Walking a nanobody against the DUF6950 domain-containing protein from Methylocella silvestris, one variant at a time

Target, the DUF6950 domain-containing protein: MTLEDYLRAAAARPFRWGECDCCLFVADWIKAVHGFDVANGWRGAYSDERGARRALVMSGGLVRLMSLRMQAHGLAPTDTPRPGDIGVVEATAGATAAIRGGRGWICKTPEGIGASPFRVIGAWSI
Starting nanobody, numbered sequentially along the chain: EVQLVESGGGLVQAGGSLRLSCVASGITISDYSPAWYRQPPGNERDWVATIIEDLNLYADSVKGRFTVSRDNAKNTLYLQMNSLEPEDTATYYCWDIGNKIWGQGTLVTVSS

This is the structural model for those sequences.
Amino acid sequence: MTLEDYLRAAAARPFRWGECDCCLFVADWIKAVHGFDVANGWRGAYSDERGARRALVMSGGLVRLMSLRMQAHGLAPTDTPRPGDIGVVEATAGATAAIRGGRGWICKTPEGIGASPFRVIGAWSI
Amino acid sequence: EVQLVESGGGLVQAGGSLRLSCVASGITISDYSPAWYRQPPGNERDWVATIIEDLNLYADSVKGRFTVSRDNAKNTLYLQMNSLEPEDTATYYCWDIGNKIWGQGTLVTVSS
Repeated sequence: MTLEDYLRAAAARPFRWGECDCCLFVADWIKAVHGFDVANGWRGAYSDERGARRALVMSGGLVRLMSLRMQAHGLAPTDTPRPGDIGVVEATAGATAAIRGGRGWICKTPEGIGASPFRVIGAWSI
Repeated sequence: EVQLVESGGGLVQAGGSLRLSCVASGITISDYSPAWYRQPPGNERDWVATIIEDLNLYADSVKGRFTVSRDNAKNTLYLQMNSLEPEDTATYYCWDIGNKIWGQGTLVTVSS
């Protein structure tokens, strides 16, 4: 599956905490590329923004959670992310999981899916 | 300062067409993915269309009737709306994910 095909499908799915949200948007892309689920155990574990933030706090934050999940699945960090790689970026609402595009970072939010040259906090090759 | 300014709204009969513009300042539209949203009277804002990395994405309700495009030299996002229906009546907004900034909106009224 190409990133373009994935983004068309992802844009058609409604945002829903614990099912199709900013983090699961990235986990589903990794699953489409590699067939494994870095979000195993997280799906359905929360149902609103407050629950998601609480779960992230209890896990030591998004960057730490992502680092541990990527390492567990053999996905290496990178200082030079390429289109289709993934990361954690500093969005207006805080640290957010994202997919690297050609010119910026693509996020899924309750308002919609979009891209911006967000500042990257950490990135991994996939 | 980031600003988005919508224009091109108006009154049109069903089956007609309109072209909306969103002029951006403070961001470079080729590097960002501003999107079109609409808010029907008395309802929540709904996503309409977005350009991401030259990929045009549309809500199911507007596919085949609306076309999103951009003119990078004018720093402008466009929405071409064809085959308009009364259900398309709404205030149309441009939105930037990077700065969480909305435009002021432009009203489209489709009469039967």

Everything below, structures and binding effects alike, was computed by a structure prediction model scoring the interface; nothing was measured.

1. The first variant combined three mutations in or beside CDR2 of the binder: Thr50→Ile, Asp54→Lys and Asn56→Gln. Thr50 had only grazed the target's Ile113, Asp54 had formed a salt bridge with the target's Arg103, and Asn56 had lightly touched its Arg8. Predicted affinity for the target, with the starting nanobody as reference, was about maintained, so the template stayed as it was. Ile50 grazed Ile113 and Gly114, while Lys54 and Gln56 made no steady contact. Binder Glu53 also lost its salt bridge with Arg103, but binder Asp31 gained one. A likely reading is that one acidic partner for the arginine stood in for the others.

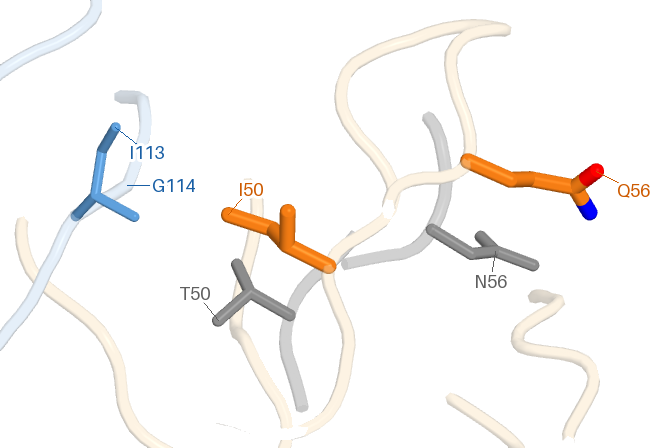
Close-up of Thr50→Ile and Asn56→Gln, with the old side chains in gray, the new ones in orange, and the target's Ile113 and Gly114 in blue. The close-ups each come from a single predicted structure, whose polar contacts are dashed; only those that persist from model to model count as bonds in the text.

2. Next came a single CDR1 mutation on the same template, Tyr32→Phe. Tyr32 had packed against the target's Ser116 and Pro117. The binder with Phe32 was predicted to match the template roughly, and it was not carried forward. Phe32 only brushed the target's Ala115, and binder Glu53 lost its salt bridge with Arg103. The mutation removes a hydroxyl and keeps the aromatic ring, so the inference is that the hydroxyl counted for little in this version of the interface.

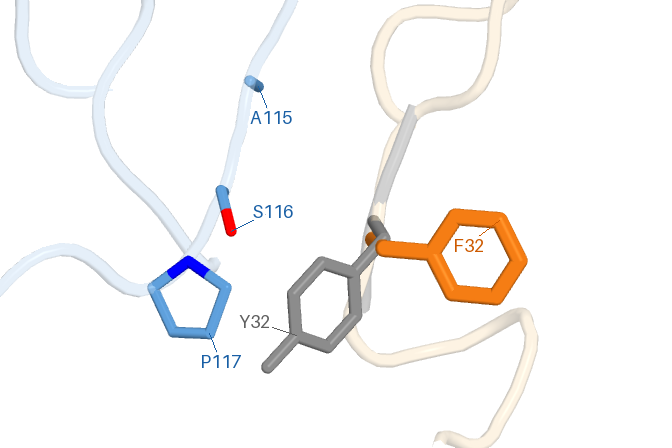
Close-up of Tyr32→Phe beside the target's Ala115, Ser116 and Pro117.

3. Ser33→Met, also in CDR1, was tried on the starting template. Ser33 had packed on the target's Gly114 and Ala115, and it had bonded to the backbone of Ala115 twice, once through its own backbone and once through its side chain. Once methionine was introduced, the modelled interaction weakened, and the template was kept. Met33 held on to the backbone-to-backbone bond and the packing on Ala115, but lost the side-chain hydrogen bond and the contact with Gly114. Methionine is larger and its side chain is a poor hydrogen bonder, which probably explains the drop.

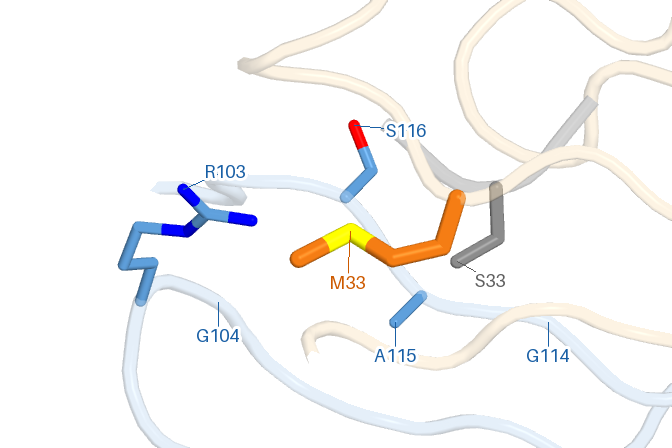
Close-up of Ser33→Met, with the target's Arg103, Gly104, Gly114, Ala115 and Ser116.

4. This variant paired Leu57→Ile in CDR2 with Ile97→Phe in CDR3. Leu57 had packed on the target's Arg8 and Ala11; Ile97 had packed on Thr109, Gly114, Ala115 and Phe118. The double variant's engagement with the target likely intensified, according to the model, and it became the new template. Phe97 kept all of the old contacts and added Cys107 and Ile113, while Ile57 kept only Arg8. The larger aromatic ring at 97 probably buried more nonpolar surface, although the pair was tested together and the credit can't be divided here.

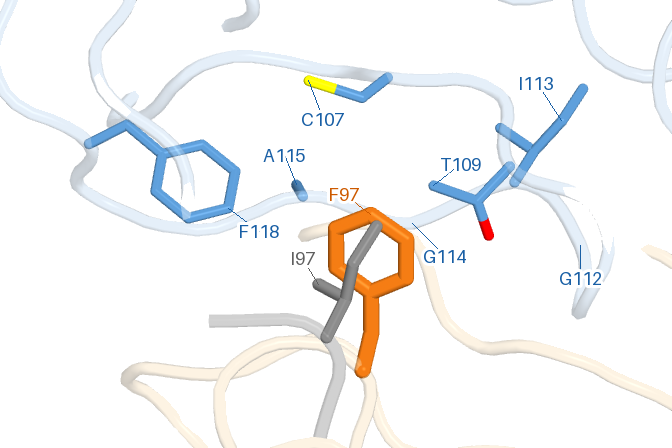
Close-up of Ile97→Phe, with the target's Cys107, Thr109, Gly112, Ile113, Gly114, Ala115 and Phe118.

5. On that new template, three mutations went in together: Ile29→Leu in CDR1, and Ile52→Phe and Leu55→Phe in CDR2. Ile29 had no steady contact with the target, Ile52 packed on its Ile106, and Leu55 packed on its Glu4. Under these mutations, predicted binding was better, and the triple variant became the template. Phe52 now reached Leu7 and Ala115 as well as Ile106, and Phe55 added Leu7 to Glu4. Binder Tyr32 also packed on Ala115, Ser116 and Pro117, although Glu53 gave up some contacts with the target's glycines. Two larger aromatic side chains probably covered more of the nonpolar surface, but the three mutations were not separated.

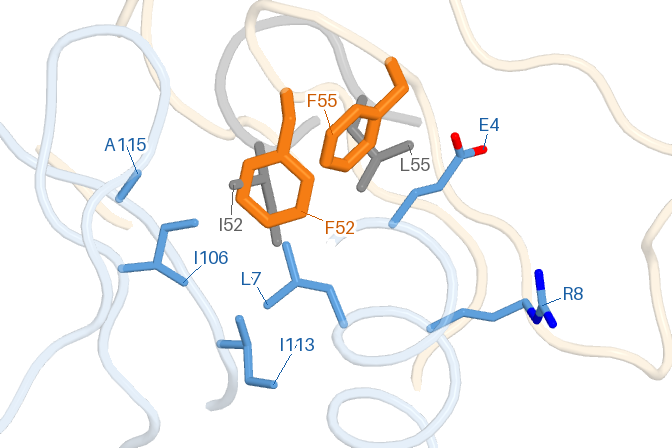
Close-up of Ile52→Phe and Leu55→Phe, with the target's Glu4, Leu7, Arg8, Ile106, Ile113 and Ala115.

6. The next variant, built on the updated template, carried Tyr32→Phe, Phe55→Ile and Gly98→Arg. Tyr32 now packed on the target's Arg103, Gly104, Ala115, Ser116 and Pro117, Phe55 packed on Glu4 and Leu7, and Gly98 in CDR3 had no steady contact. Predicted affinity decreased relative to the template, which was retained. Phe32 lost only Gly104, Ile55 lost Leu7, and Arg98 merely grazed Ser116 and Pro117. The smaller, non-aromatic side chain at 55 may have contributed, but three changes at once leave the cause open.

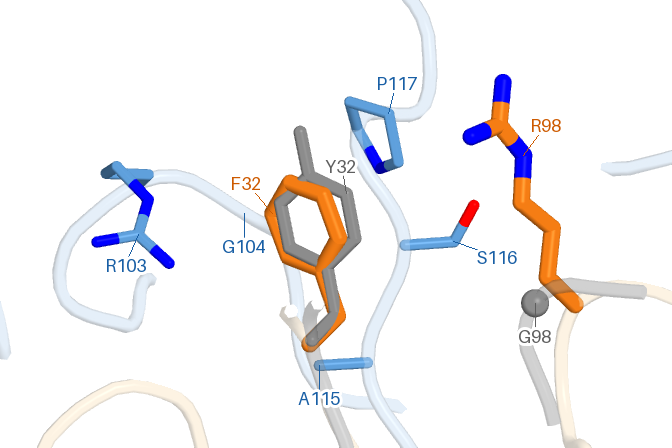
Close-up of Tyr32→Phe and Gly98→Arg, with the target's Arg103, Gly104, Ala115, Ser116 and Pro117.

7. Two aromatic-for-aromatic mutations followed, Tyr32→Trp and Phe97→Tyr. Tyr32 had the same five target contacts as before, and Phe97 packed on the target's Thr109, Ile113, Gly114, Ala115, Ser116 and Phe118. The binder with both mutations was predicted to underperform the template, so neither was kept. Trp32 touched the same five residues as the tyrosine, whereas Tyr97 lost Ile113. One plausible inference is that the hydroxyl at 97 sat poorly against a largely nonpolar surface, though a contribution from Trp32 can't be excluded.

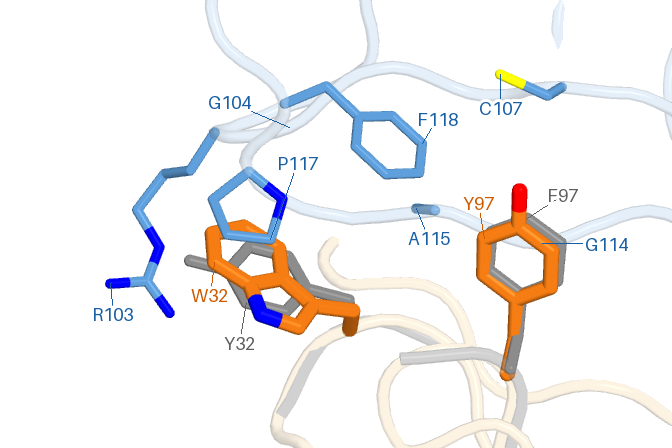
Close-up of Phe97→Tyr and Tyr32→Trp, with the target's Arg103, Gly104, Cys107, Gly114, Ala115, Pro117 and Phe118.

8. Ile57→Leu was then tested alone, restoring the starting residue at that CDR2 position. Ile57 had packed on the target's Leu7 and Arg8. Once leucine was back, the modelled interaction between binder and target weakened, and isoleucine stayed in the template. Leu57 actually gained a contact with Glu4, but binder Phe52 lost Leu7 and binder Phe97 lost Ser116. The two side chains are alike in size and polarity, so the cost probably came through those displaced neighbors rather than from position 57's own contacts.

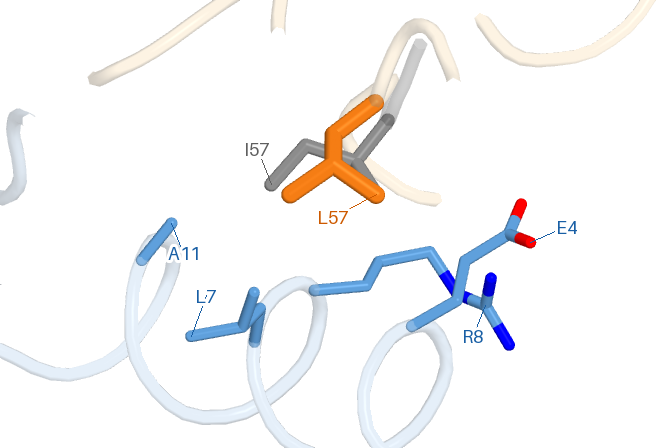
Close-up of Ile57→Leu, with the target's Glu4, Leu7, Arg8 and Ala11.

9. Tyr32→Phe returned, this time with its CDR1 neighbor changed too, Ser33→Tyr. Tyr32 had its five contacts, and Ser33 packed on the target's Gly114 and Ala115 while its side chain bonded to Ala115's backbone. The double variant's engagement with the target likely faded, and by a large margin; the template was unchanged. Phe32 only skimmed Ala115 and Ser116. Tyr33's side chain bonded to the backbone of Arg103 instead, and binder Trp47 lost the target's Arg8 and Ala12. The bulk of a tyrosine at 33 probably disturbed the close fit, though Phe32 may have added to the loss.

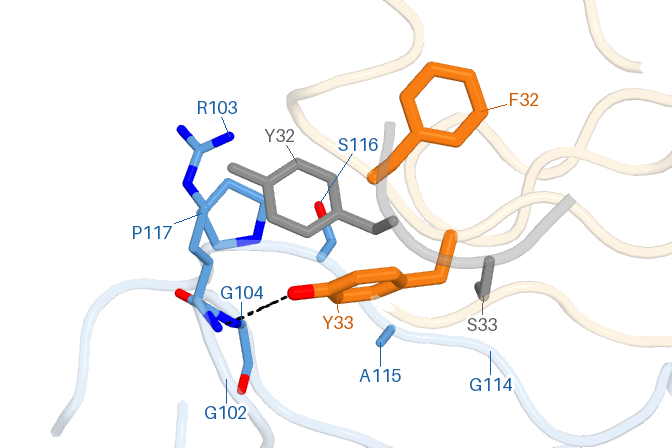
Close-up of Ser33→Tyr and Tyr32→Phe, with the target's Gly102, Arg103, Gly104, Gly114, Ala115, Ser116 and Pro117.

10. Ser33→Ile was examined alone, against the same serine contacts with Gly114 and Ala115. Under this mutation, predicted binding was far worse, and the template kept its serine. Ile33 still packed on the target's Ala115 but lost Gly114 and the side-chain hydrogen bond. Binder Trp95 picked up Gly112, Ile113 and Gly114, which evidently did not compensate. Isoleucine is bulkier than serine and its side chain can't hydrogen-bond, the likely reason for the fall.

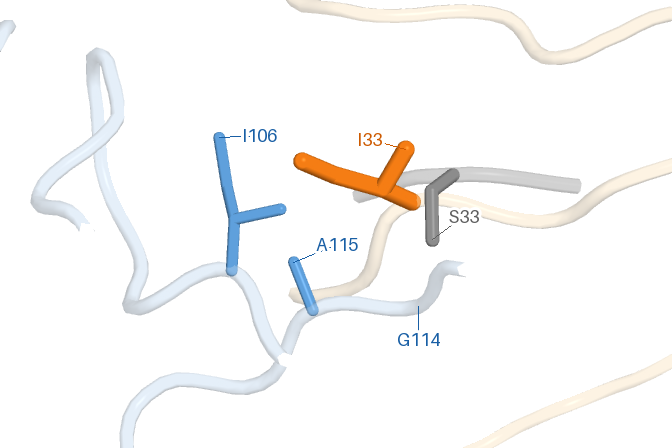
Close-up of Ser33→Ile, with the target's Ile106, Gly114 and Ala115.

11. Three CDR2 mutations were combined here: Glu53→Asp, Phe55→Pro and Ile57→Leu. Glu53 had packed on the target's Gly102 and Arg103, with a side-chain hydrogen bond to Arg103's backbone and a salt bridge to its side chain. Phe55 covered Glu4 and Leu7, and Ile57 covered Leu7 and Arg8. Predicted affinity decreased sharply against the template, which stood. Asp53 kept the salt bridge but lost the packing and the hydrogen bond, Pro55 kept only Glu4, and Leu57 exchanged Arg8 for Glu4. Loss of the aromatic ring at 55 probably hurt, but no single mutation can be blamed.

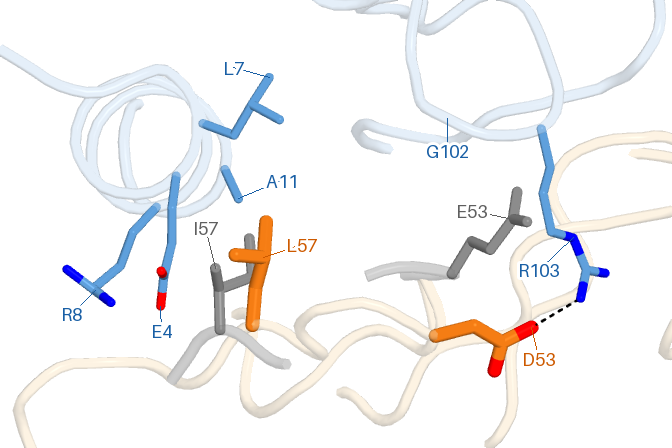
Close-up of Ile57→Leu and Glu53→Asp, with the target's Glu4, Leu7, Arg8, Ala11, Gly102 and Arg103.

12. Gly98→Leu was a lone CDR3 mutation at a position with no steady target contact. The binder with Leu98 was predicted to match the template approximately, and the glycine remained. Leu98 packed on the target's Phe118, binder Trp95 gained Gly112, and binder Lys100 formed a salt bridge with Glu111, while binder Phe97 lost Ser116. The new nonpolar contact was probably offset elsewhere, but the contacts don't really settle why the total stayed level.

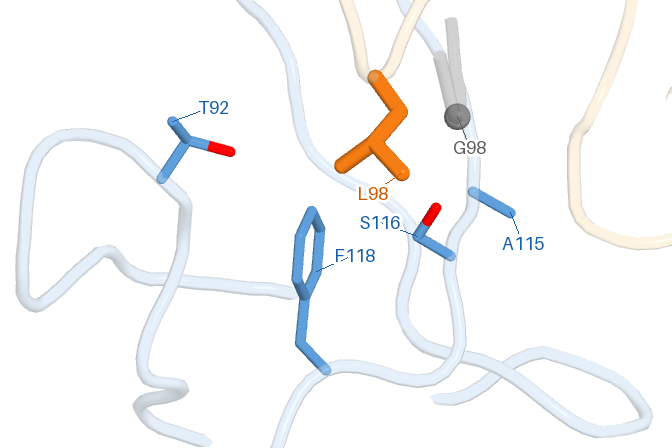
Close-up of Gly98→Leu, with the target's Thr92, Ala115, Ser116 and Phe118.

13. Ser33→Tyr came back, now alongside Phe97→Asp. Ser33 had its packing and its hydrogen bond at Ala115, and Phe97 its broad six-residue contact. Once both mutations were introduced, the modelled interaction weakened greatly, and the template was not replaced. Tyr33's side chain bonded to the backbones of the target's Gly102 and Arg103. Asp97 hydrogen-bonded to Thr109 but packed only on Gly114, and it sat near Glu111, which has the same charge. A small charged group was probably a poor substitute for a large nonpolar ring, though Tyr33 shares the doubt.

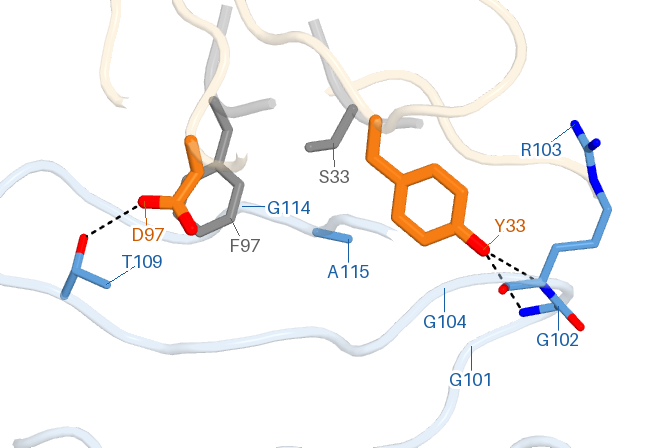
Close-up of Phe97→Asp and Ser33→Tyr, with the target's Gly101, Gly102, Arg103, Gly104, Thr109, Gly114 and Ala115.

14. This variant joined Glu53→Tyr to Ile57→Val, both in CDR2. Glu53 had its packing, hydrogen bond and salt bridge at the target's Gly102 and Arg103, and Ile57 packed on Leu7 and Arg8. The double variant's engagement with the target likely faded badly, and the template carried on unchanged. Tyr53 packed on Arg103, Gly104 and Ala115 but had no charge to pair with the arginine; Val57, one carbon shorter, lost Leu7. Either change could have contributed, and the contacts don't show which dominated.

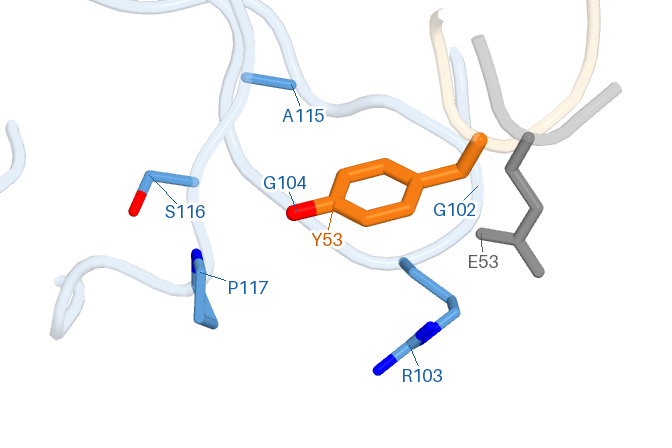
Close-up of Glu53→Tyr, with the target's Gly102, Arg103, Gly104, Ala115, Ser116 and Pro117.

15. Glu53→Pro was paired with Gly98→Leu. Glu53 had the same contacts with Gly102 and Arg103, and Gly98 again had none that were steady. Under these mutations, predicted binding was about unaffected, and the template was retained. Pro53 kept only packing on the target's Arg103, losing both the salt bridge and the hydrogen bond, while Leu98 packed on Ser116 and Pro117. Leu98's nonpolar contacts may have made up for what Glu53 gave, or the glutamate's bonds may have been worth little; this pair can't tell.

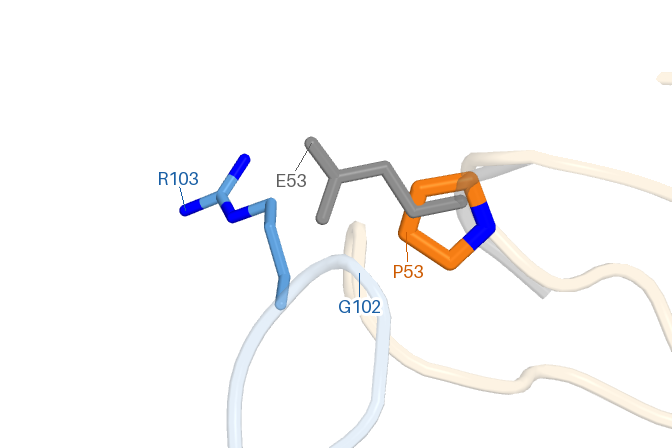
Close-up of Glu53→Pro, with the target's Gly102 and Arg103.

16. Phe55→Ala trimmed the CDR2 aromatic that had packed on the target's Glu4 and Leu7. Predicted affinity decreased with the template as reference, and the phenylalanine was kept. Ala55 barely reached Glu4 and lost Leu7. Binder Glu53 gained side-chain hydrogen bonds to the backbones of Gly102 and Gly104, which did not rescue the prediction. With only this mutation made, the probable reason is simple: alanine is too small to cover the surface that the ring had covered.

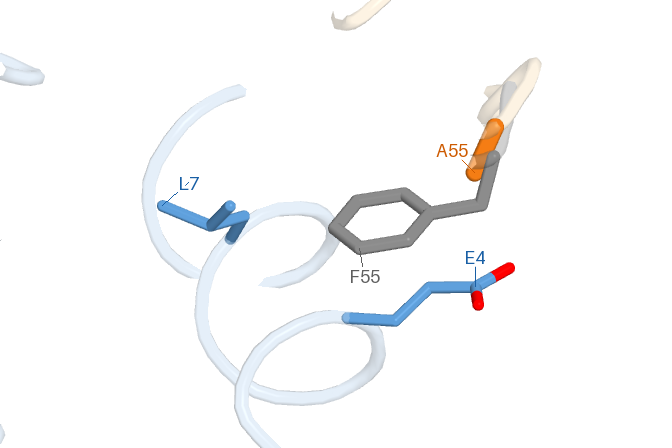
Close-up of Phe55→Ala, with the target's Glu4 and Leu7.

17. Three mutations came together: Tyr32→Lys, Asp54→Glu and Tyr58→Val. Tyr32 had its five contacts, while Asp54 only brushed the target's Gly102 and Tyr58 only brushed its Arg8. The binder carrying all three was predicted to underperform the template, which stayed in place. Lys32 retained just a glancing touch on Ala115. Glu54 did better locally, packing on Gly101 and Gly102 with a side-chain hydrogen bond to Gly102's backbone, and Val58 still only grazed Arg8. Replacing an aromatic ring with a positive charge near the target's Arg103 was probably unfavorable, although the other two changes cloud the picture.

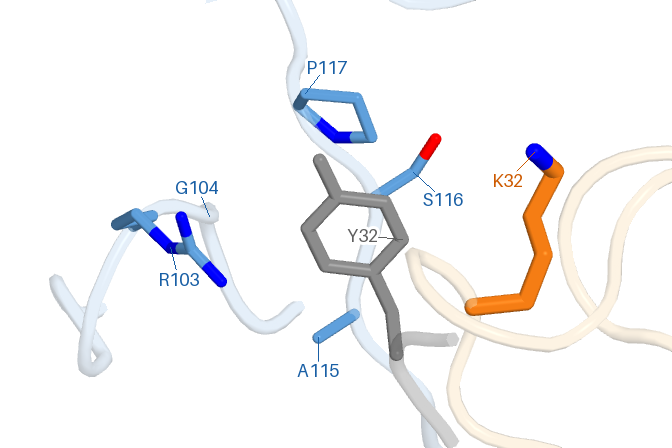
Close-up of Tyr32→Lys, with the target's Arg103, Gly104, Ala115, Ser116 and Pro117.

18. Ser30→Asn was a single CDR1 mutation at a residue with no steady target contact in the template. Once asparagine was introduced, the modelled interaction strengthened, and the variant became the new template. Asn30 made no steady contact with the target either, so the contacts do not explain the gain. An indirect effect on the loop is possible, but nothing here demonstrates one.

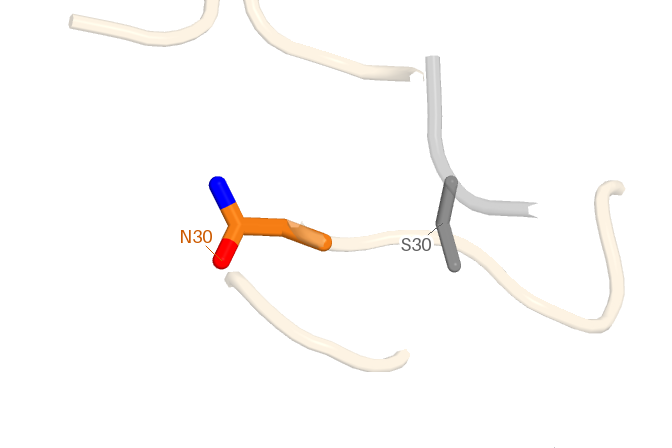
Close-up of Ser30→Asn, with the old binder laid onto the new pose; no target residue is close enough to be drawn.

That last variant was the best design overall, predicted to bind far better than the starting nanobody. It carried Ile29→Leu, Ser30→Asn, Ile52→Phe, Leu55→Phe, Leu57→Ile and Ile97→Phe.

Final design: EVQLVESGGGLVQAGGSLRLSCVASGITLNDYSPAWYRQPPGNERDWVATIFEDFNIYADSVKGRFTVSRDNAKNTLYLQMNSLEPEDTATYYCWDFGNKIWGQGTLVTVSS

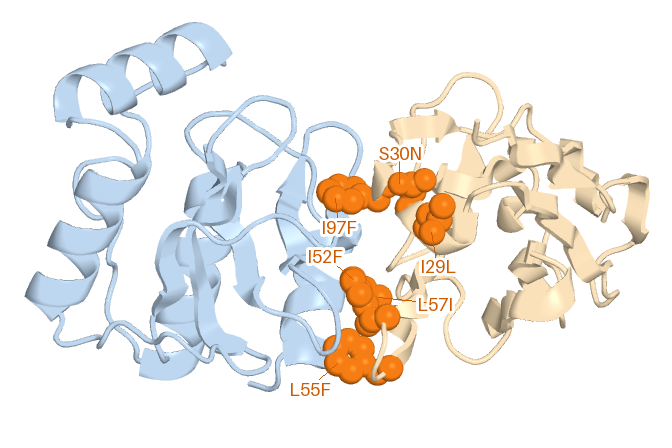
The whole final complex, with the target in pale blue, the binder in pale orange, and the side chains that differ from the start shown as orange spheres.

What this target wants from a binder, as far as the predictions go, is a set of nonpolar, mostly aromatic side chains around a small polar one. The predictions favored phenylalanine at 97, spread over the target's Thr109, Ile113 to Ser116 and Phe118; tyrosine and aspartate there appeared only in weaker variants, each with a second mutation. They also favored phenylalanine at 55, against Leu3, Glu4 and Leu7, where the alanine variant gives the cleanest evidence. Phe52 arrived in a successful group and was never tested alone.

Position 33 is best left as serine: methionine and isoleucine each cost predicted affinity alone, and tyrosine appeared only in much weaker pairs. All of them lost the side-chain bond to Ala115's backbone. Isoleucine was preferred over leucine at 57. An aromatic residue looks sensible at 32, where phenylalanine alone was neutral in the starting design, but lysine is best avoided near Arg103.

Other positions are less settled. Glu53 can pair with Arg103, yet proline there, together with Leu98, cost nothing overall. Leucine at 98 was tolerated without a gain. Asn30 helped for reasons the contacts don't reveal, a reminder that new contacts and better predicted binding don't always go together.